Designing a nanobody against a Rhodococcus cupin

A tryptophan in a loop was the most distinctive residue of this site on a cupin domain-containing protein from an unclassified Rhodococcus. The site also took in a partly hydrophobic strand surface and loops bearing prolines and acidic side chains.

Target sequence: MKIVRSSIKTVKGPQEWFTGDVYMDAVAAAPPPSRVSANMVHFMPGARTHWHRHSLGQTVFVTEGVGLCQRRGGPVEVIRPGDRVLFEADEEHWHGASPDRLMVHLAINEGDDNHDAVQWLTPVSDDEYAAAGSAE

Starting nanobody: QVQLQESGGGLVQPGGSLRLSCAASGTIIKHNDMGWYRQAPGKERELVASINIFGLTTYAESVEGRFTISRDNVKNTLYLQMNSLKPEDTAMYYCRDHTKRSWGQGTQVTVSS

Here is the predicted structure of the unmutated complex.
Amino acid sequence: MKIVRSSIKTVKGPQEWFTGDVYMDAVAAAPPPSRVSANMVHFMPGARTHWHRHSLGQTVFVTEGVGLCQRRGGPVEVIRPGDRVLFEADEEHWHGASPDRLMVHLAINEGDDNHDAVQWLTPVSDDEYAAAGSAE
Amino acid sequence: QVQLQESGGGLVQPGGSLRLSCAASGTIIKHNDMGWYRQAPGKERELVASINIFGLTTYAESVEGRFTISRDNVKNTLYLQMNSLKPEDTAMYYCRDHTKRSWGQGTQVTVSS
């Protein structure tokens, strides 16, 4: 049994993978042979991931605020505390905060046989995001 | 394009130490999940140590307490400090950028009396 105390260092999400201000706290980094990782992700209003995909999918559990998510070719969905988003393997998607509210979620990721979990794609443009922000 | 260049391998006696280096270009290692792997002759490549963007590390059971992964974000270089080396640690050691899905060329470590 190992307890990791709450005095952990917050990491700012790099602009290489995020638009706007995003802050992350680690939750789990399982040692081999496990490939599970988890973090809490804090999106400031208007902040979001770039488009990305996970070779073994991703689970997002919303804990605070109002979020938005979208799969490539699908509609924008509003997500709220208690909602679970189950992104499929290799499904291109993004998620983030609404224009007026922050959003916090737990992200659970799984690495493949090479311990690779994510492939980052292009930014979500302001026009794409503004269209999403019009959804109720 | 991503380039990962390992160095620091060599021949060492049991109980000795080596420090491997992986110099990276075309990638910013502090933004990525990084790892050290090894492959002994006739064996599958195995993860030895990893470090994520939070600085959290994991180790294979066989090396825990003896090996330490670290990085220098200014030099953009990943390290593996290997202490108390055993003949079973003999392998080709590889650096990997998990986010860019890139491998280095490898550096040989041989532990022999």

All structures and outcomes here were computed, and none was tested by experiment. Numbering runs sequentially along each chain, not by an antibody scheme.

At the start, the binder's CDR1 met the target's Pro14 and Glu16, CDR2 covered the strands around Met24, and CDR3 reached both Trp17 and the loop from Asn114 to Asp116. Each variant was built on the current lead, the best design so far, and compared with it.

1. His98→Asn and Arg101→Tyr, both in CDR3, made the modelled interaction far weaker. His98 had hydrogen-bonded to the target's Asp116 and the backbone of Asn114 and His115, while Arg101 had formed a salt bridge with Asp116. The variant could not be placed reliably on the target, so its contacts were unknown, but disrupting these polar links was a plausible cause.

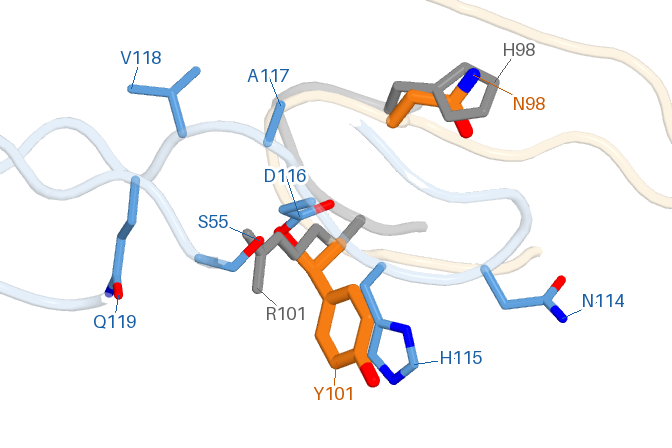
His98→Asn and Arg101→Tyr near target Asn114 to Gln119, with old side chains gray, new ones orange and target residues blue. Throughout, dashed lines are the polar contacts of just the one model drawn; the text follows the consensus of the predictions, so the two can differ.

2. Thr58→Val in CDR2 was predicted to be tolerated, with no real gain, and was not kept. Threonine had rested against the target's Pro31, and valine, similar in shape but nonpolar, also reached Ala29 and Pro32. Broader contact did not by itself make a better design.

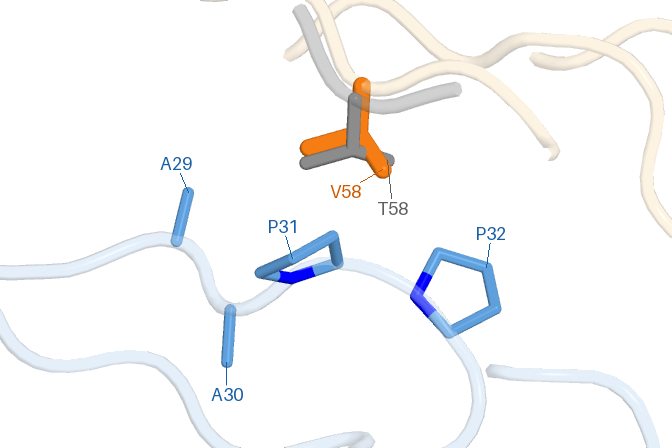
Thr58→Val beside target Ala29 to Pro32.

3. The predicted effect of Ile28→Lys in CDR1 with Phe54→His in CDR2 was negative. Phe54 had lain across the target's Val11, Met24, Asp25, Ala26 and Asn39. Histidine kept most of that packing and hydrogen-bonded to Asn39, but a polar ring may have suited this largely nonpolar patch less well. Lys28 also lost isoleucine's faint contact with target Glu16, and the binder's His31 lost its hydrogen bond to that glutamate, so either substitution could have been responsible.

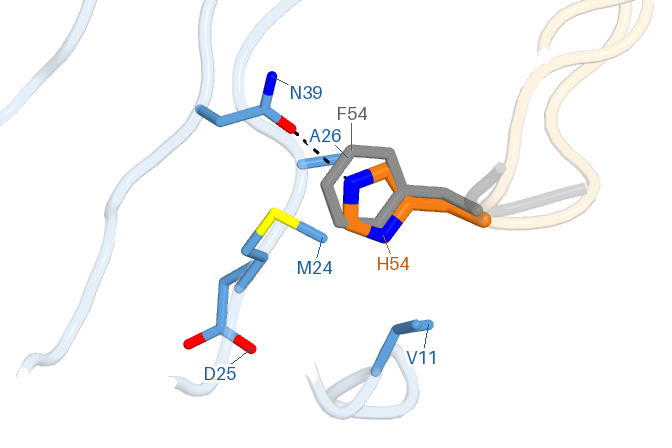
Phe54→His among target Val11, Met24, Asp25, Ala26 and Asn39.

4. Leu56→Arg and Thr58→Ala in CDR2 were together predicted to be harmful. Leu56 had grazed the target's Ala26 and Ala29, and arginine merely brushed Val4 and Ala26, with no acidic partner. Alanine gave up threonine's packing against target Pro31 and only skimmed Pro32. An unpaired charge, lost packing or both may have contributed.

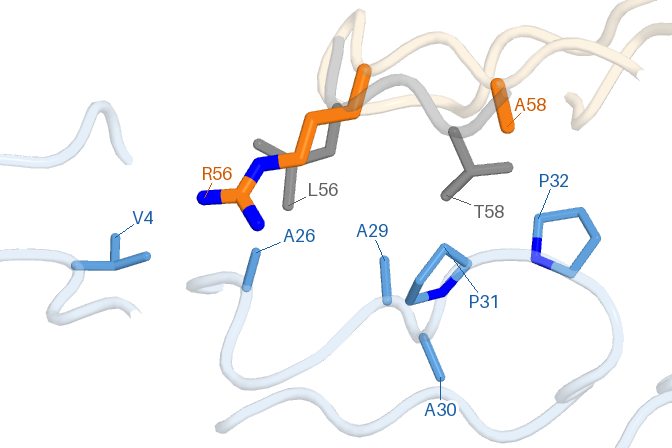
Leu56→Arg and Thr58→Ala with target Val4, Ala26 and Ala29 to Pro32.

5. With Lys30→Glu in CDR1 and His98→Arg in CDR3, the modelled interaction got stronger, and this variant became the current lead. Position 30 made no lasting target contact before or after. Arg98 still packed against the target's His115 and bonded to its backbone, but lacked histidine's hydrogen bonds to Asn114 and Asp116. Although the binder's Ile53 gained packing against target Val11, the contacts did not clearly explain the improvement or assign it to either substitution.

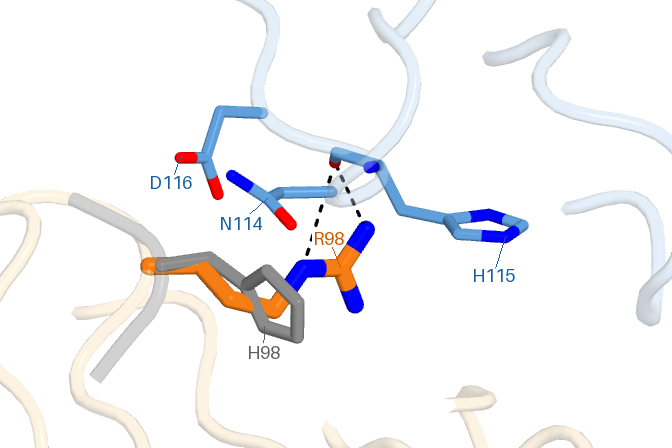
His98→Arg beside target Asn114, His115 and Asp116.

6. Ile28→Asn with Arg98→Asn was predicted to be severely damaging. Asn98 lost arginine's hold on the target's His115 and only grazed Asp116. Position 28 left target Glu16, and the binder's His31 again lost its hydrogen bond there. Both variants carrying Asn98 had fared very badly, suggesting a side chain too short for this loop, though it was never tried alone.

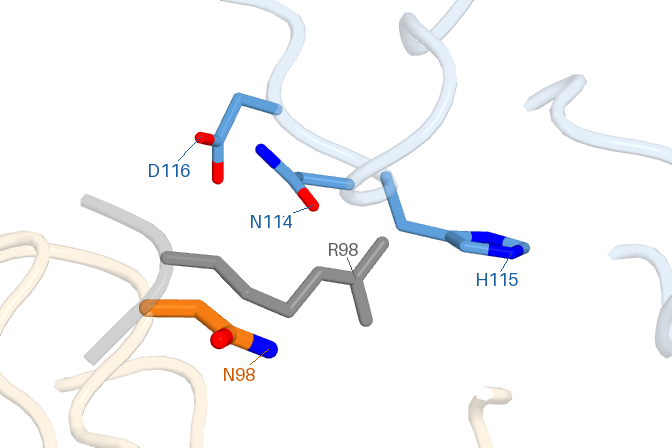
Arg98→Asn with target Asn114, His115 and Asp116.

7. Ile53→Leu in CDR2 was predicted to be advantageous and was carried forward. Isoleucine had packed against the target's Val11, Pro14 and Met24, which leucine touched only lightly. Elsewhere, however, the binder's His31 gained a backbone hydrogen bond to target Trp17, and the binder's Lys100 gained a salt bridge with target Glu16. Moving the side chain's branch away from the backbone may have let neighbouring loops settle better.

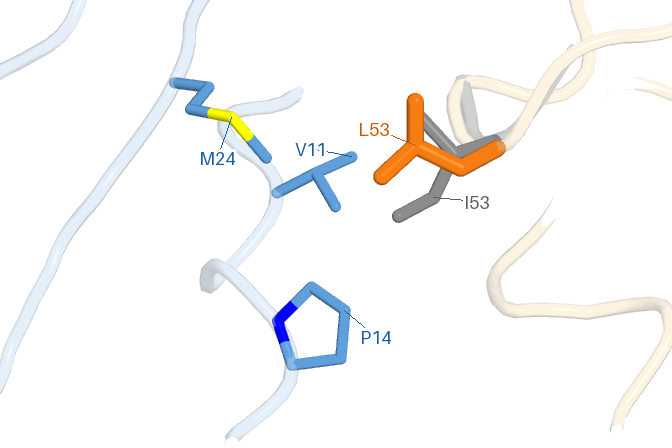
Ile53→Leu near target Val11, Pro14 and Met24.

8. His31→Lys in CDR1 weakened the modelled interaction. Lysine kept the packing against the target's Pro14 and replaced the hydrogen bond to Glu16 with a salt bridge, but the backbone bond to Trp17 disappeared. The binder's Lys100 also lost its bridge to Glu16 and its packing against Trp17. The lysines may have competed for the same carboxylate.

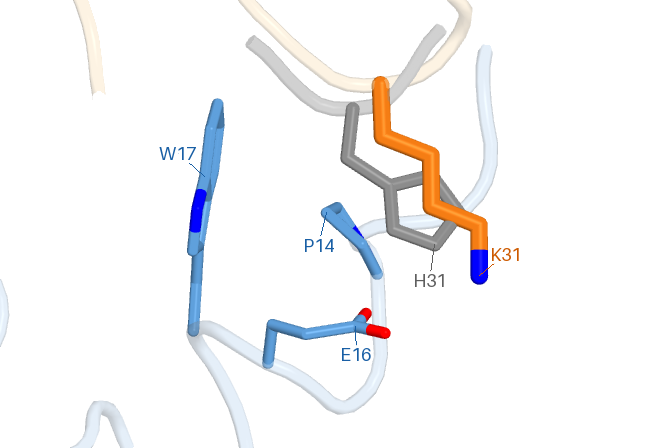
His31→Lys beside target Pro14, Glu16 and Trp17.

9. For Ile28→Thr with Phe54→Ala, the predicted effect was strongly negative. Of the target patch that phenylalanine had covered, alanine reached only Val11, probably leaving a gap over the strands. Thr28 made no stable contact, the binder's His31 lost its bonds to target Glu16 and Trp17, and the binder's Thr58 lost its packing against target Pro31. Removing the ring was a likely cause, but it was not isolated.

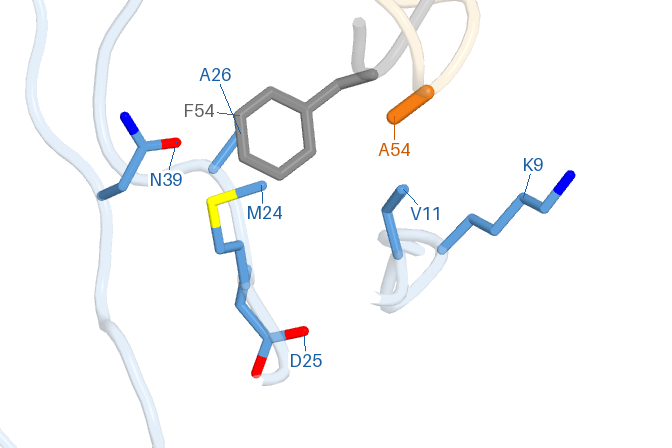
Phe54→Ala with target Val11, Met24, Asp25, Ala26 and Asn39.

10. Leu56→Ile and Tyr59→Asn in CDR2 were predicted to be harmless but no better, so the current lead stood. Leucine's packing against the target's Ala29 became a light touch on Ala26 and Ala29, while position 59 skimmed target Pro31 and Pro32 with either side chain. Both positions seemed peripheral.

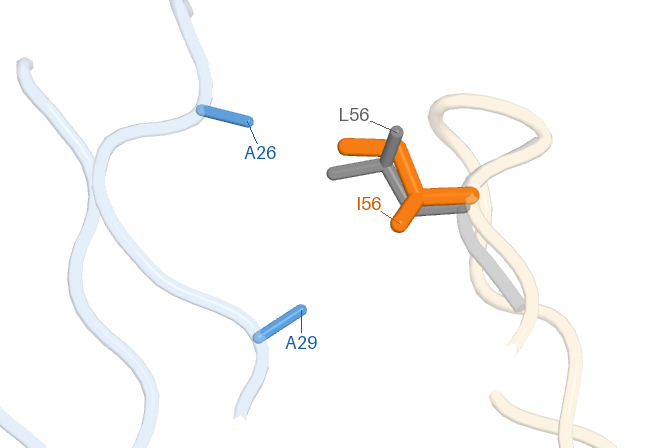
Leu56→Ile near target Ala26 and Ala29.

11. Arg98→Lys left the modelled interaction essentially unchanged and was not adopted. Lysine kept the bond to the backbone of the target's His115, added one to that of Asn114, and traded packing against His115 for packing and a salt bridge with Asp116. Either long, basic side chain apparently served, and the extra polar contacts brought no evident benefit.

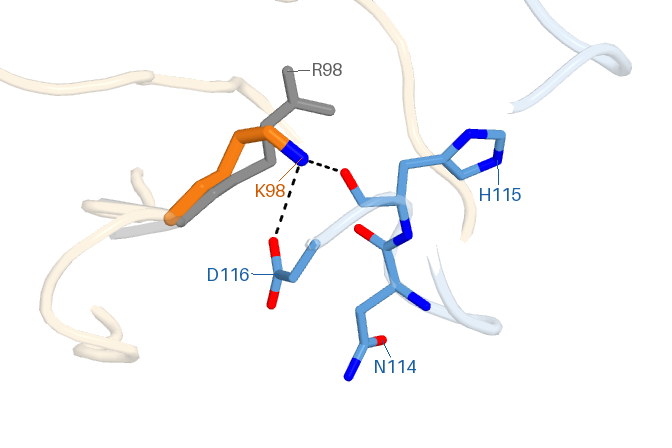
Arg98→Lys beside target Asn114, His115 and Asp116.

12. Phe54→Met with Arg101→His was predicted to be helpful, and both entered the current lead. Flexible, nonpolar methionine kept phenylalanine's contacts with the target's Val11, Met24, Ala26 and Asn39, dropping only Asp25. His101 lost arginine's salt bridge but still packed against target Asp116, reached Gln119 and hydrogen-bonded to the backbone of Val118. The binder's Leu53 also settled onto target Pro14. A better fit at either substituted position could have explained the gain.

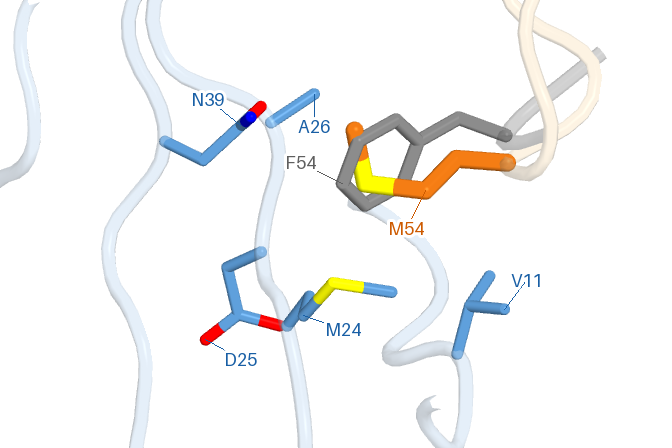
Phe54→Met among target Val11, Met24, Asp25, Ala26 and Asn39.

13. With Leu53→Ile and Met54→Phe, which restored the starting CDR2, the modelled interaction got weaker. Isoleucine added contact with the target's Val11, and phenylalanine with Asp25. However, the binder's His31 lost its backbone bond to target Trp17, and its Leu56 and Arg96 lost packing against target Ala29 and Asn114, respectively. This agreed with the preference for leucine in variant 7, while leaving methionine's own contribution unsettled.

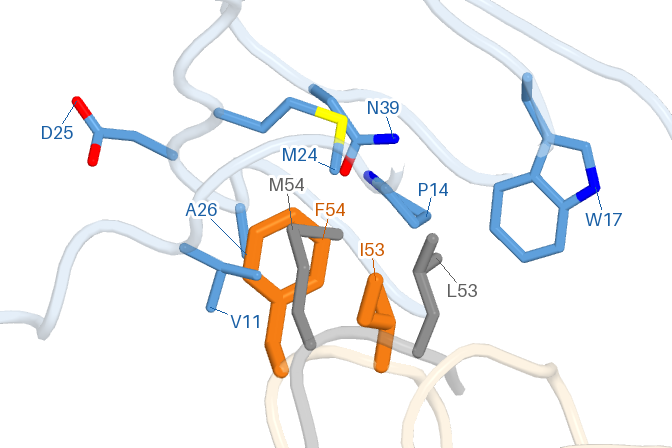
Leu53→Ile and Met54→Phe with target Val11, Pro14, Trp17, Met24 to Ala26 and Asn39.

14. Arg96→Asn and Arg98→Lys in CDR3 were predicted to be very harmful. Arg96 had packed against the target's Asn114 and formed a salt bridge with Asp116, which asparagine scarcely reached. Lys98 made backbone bonds to that loop and its own bridge to Asp116, where Arg98 by now had only light contact, yet this did not compensate. Since Lys98 alone had been tolerated in variant 11, losing Arg96 was the probable cause.

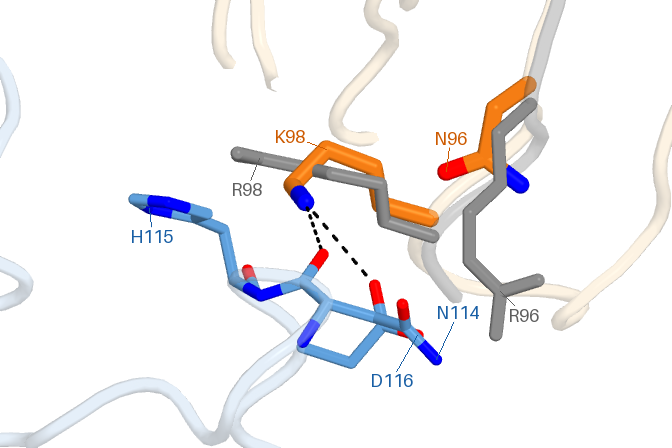
Arg96→Asn and Arg98→Lys beside target Asn114, His115 and Asp116.

15. Arg96→Tyr with Arg98→Lys had a large negative predicted effect. Tyrosine packed against the target's Asn114 and Asp116 and hydrogen-bonded to the latter, while Lys98 engaged target His115. The binder's His101 gained a bond to Asp116 but left Gln119. A bulky, neutral hydrogen-bond donor thus failed to replace arginine, suggesting that positive charge mattered at position 96.

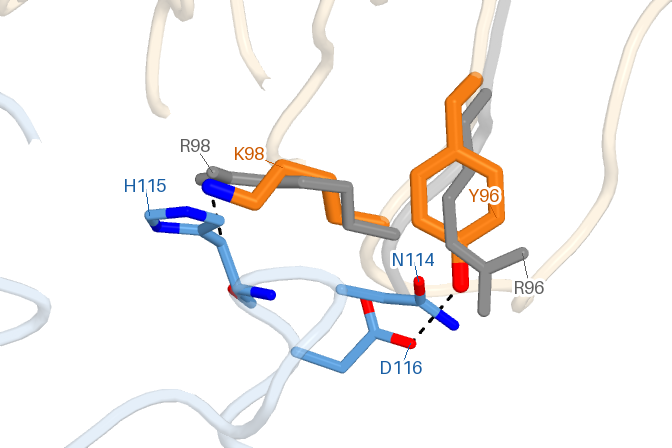
Arg96→Tyr and Arg98→Lys beside target Asn114, His115 and Asp116.

The best design overall was variant 12, carrying Lys30→Glu, Ile53→Leu, Phe54→Met, His98→Arg and Arg101→His. Its interface was confidently predicted, and its modelled interaction was far stronger than that of the start.

Final nanobody: QVQLQESGGGLVQPGGSLRLSCAASGTIIEHNDMGWYRQAPGKERELVASINLMGLTTYAESVEGRFTISRDNVKNTLYLQMNSLKPEDTAMYYCRDRTKHSWGQGTQVTVSS

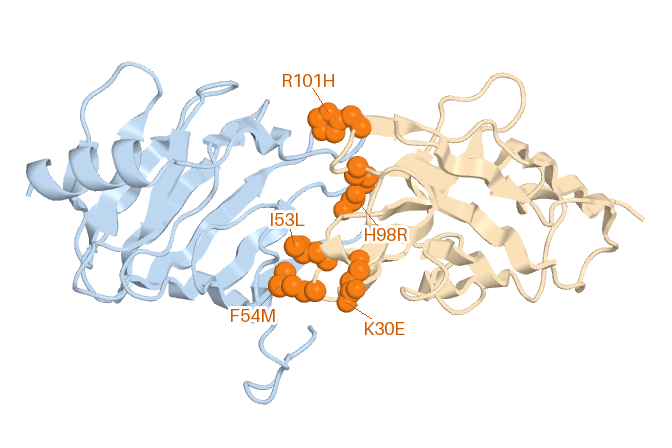
The whole final complex, with the target pale blue, the binder pale orange and side chains that differ from the start as orange spheres.

The predictions favored a binder that held three parts of this target. At the target's Asp116 loop, they favored Arg96 for its salt bridge, arginine or lysine at 98, and His101 reaching Val118 and Gln119. Over the patch around target Met24, they favored leucine at 53 and a large nonpolar side chain at 54, with the best result from Met54 paired with His101. At the target's Glu16 and Trp17, they favored keeping the contacts of His31 and Lys100.

The substitutions to avoid were lysine at 31 and, judging from paired changes, neutral residues at 96, asparagine at 98, and small or polar residues at 54. Replacing Ile28 also called for caution, since every variant that did so lost the bond from His31 to target Glu16. Positions 56 and 58 accepted nonpolar side chains of similar size, but the predictions disfavored combining arginine at 56 with alanine at 58.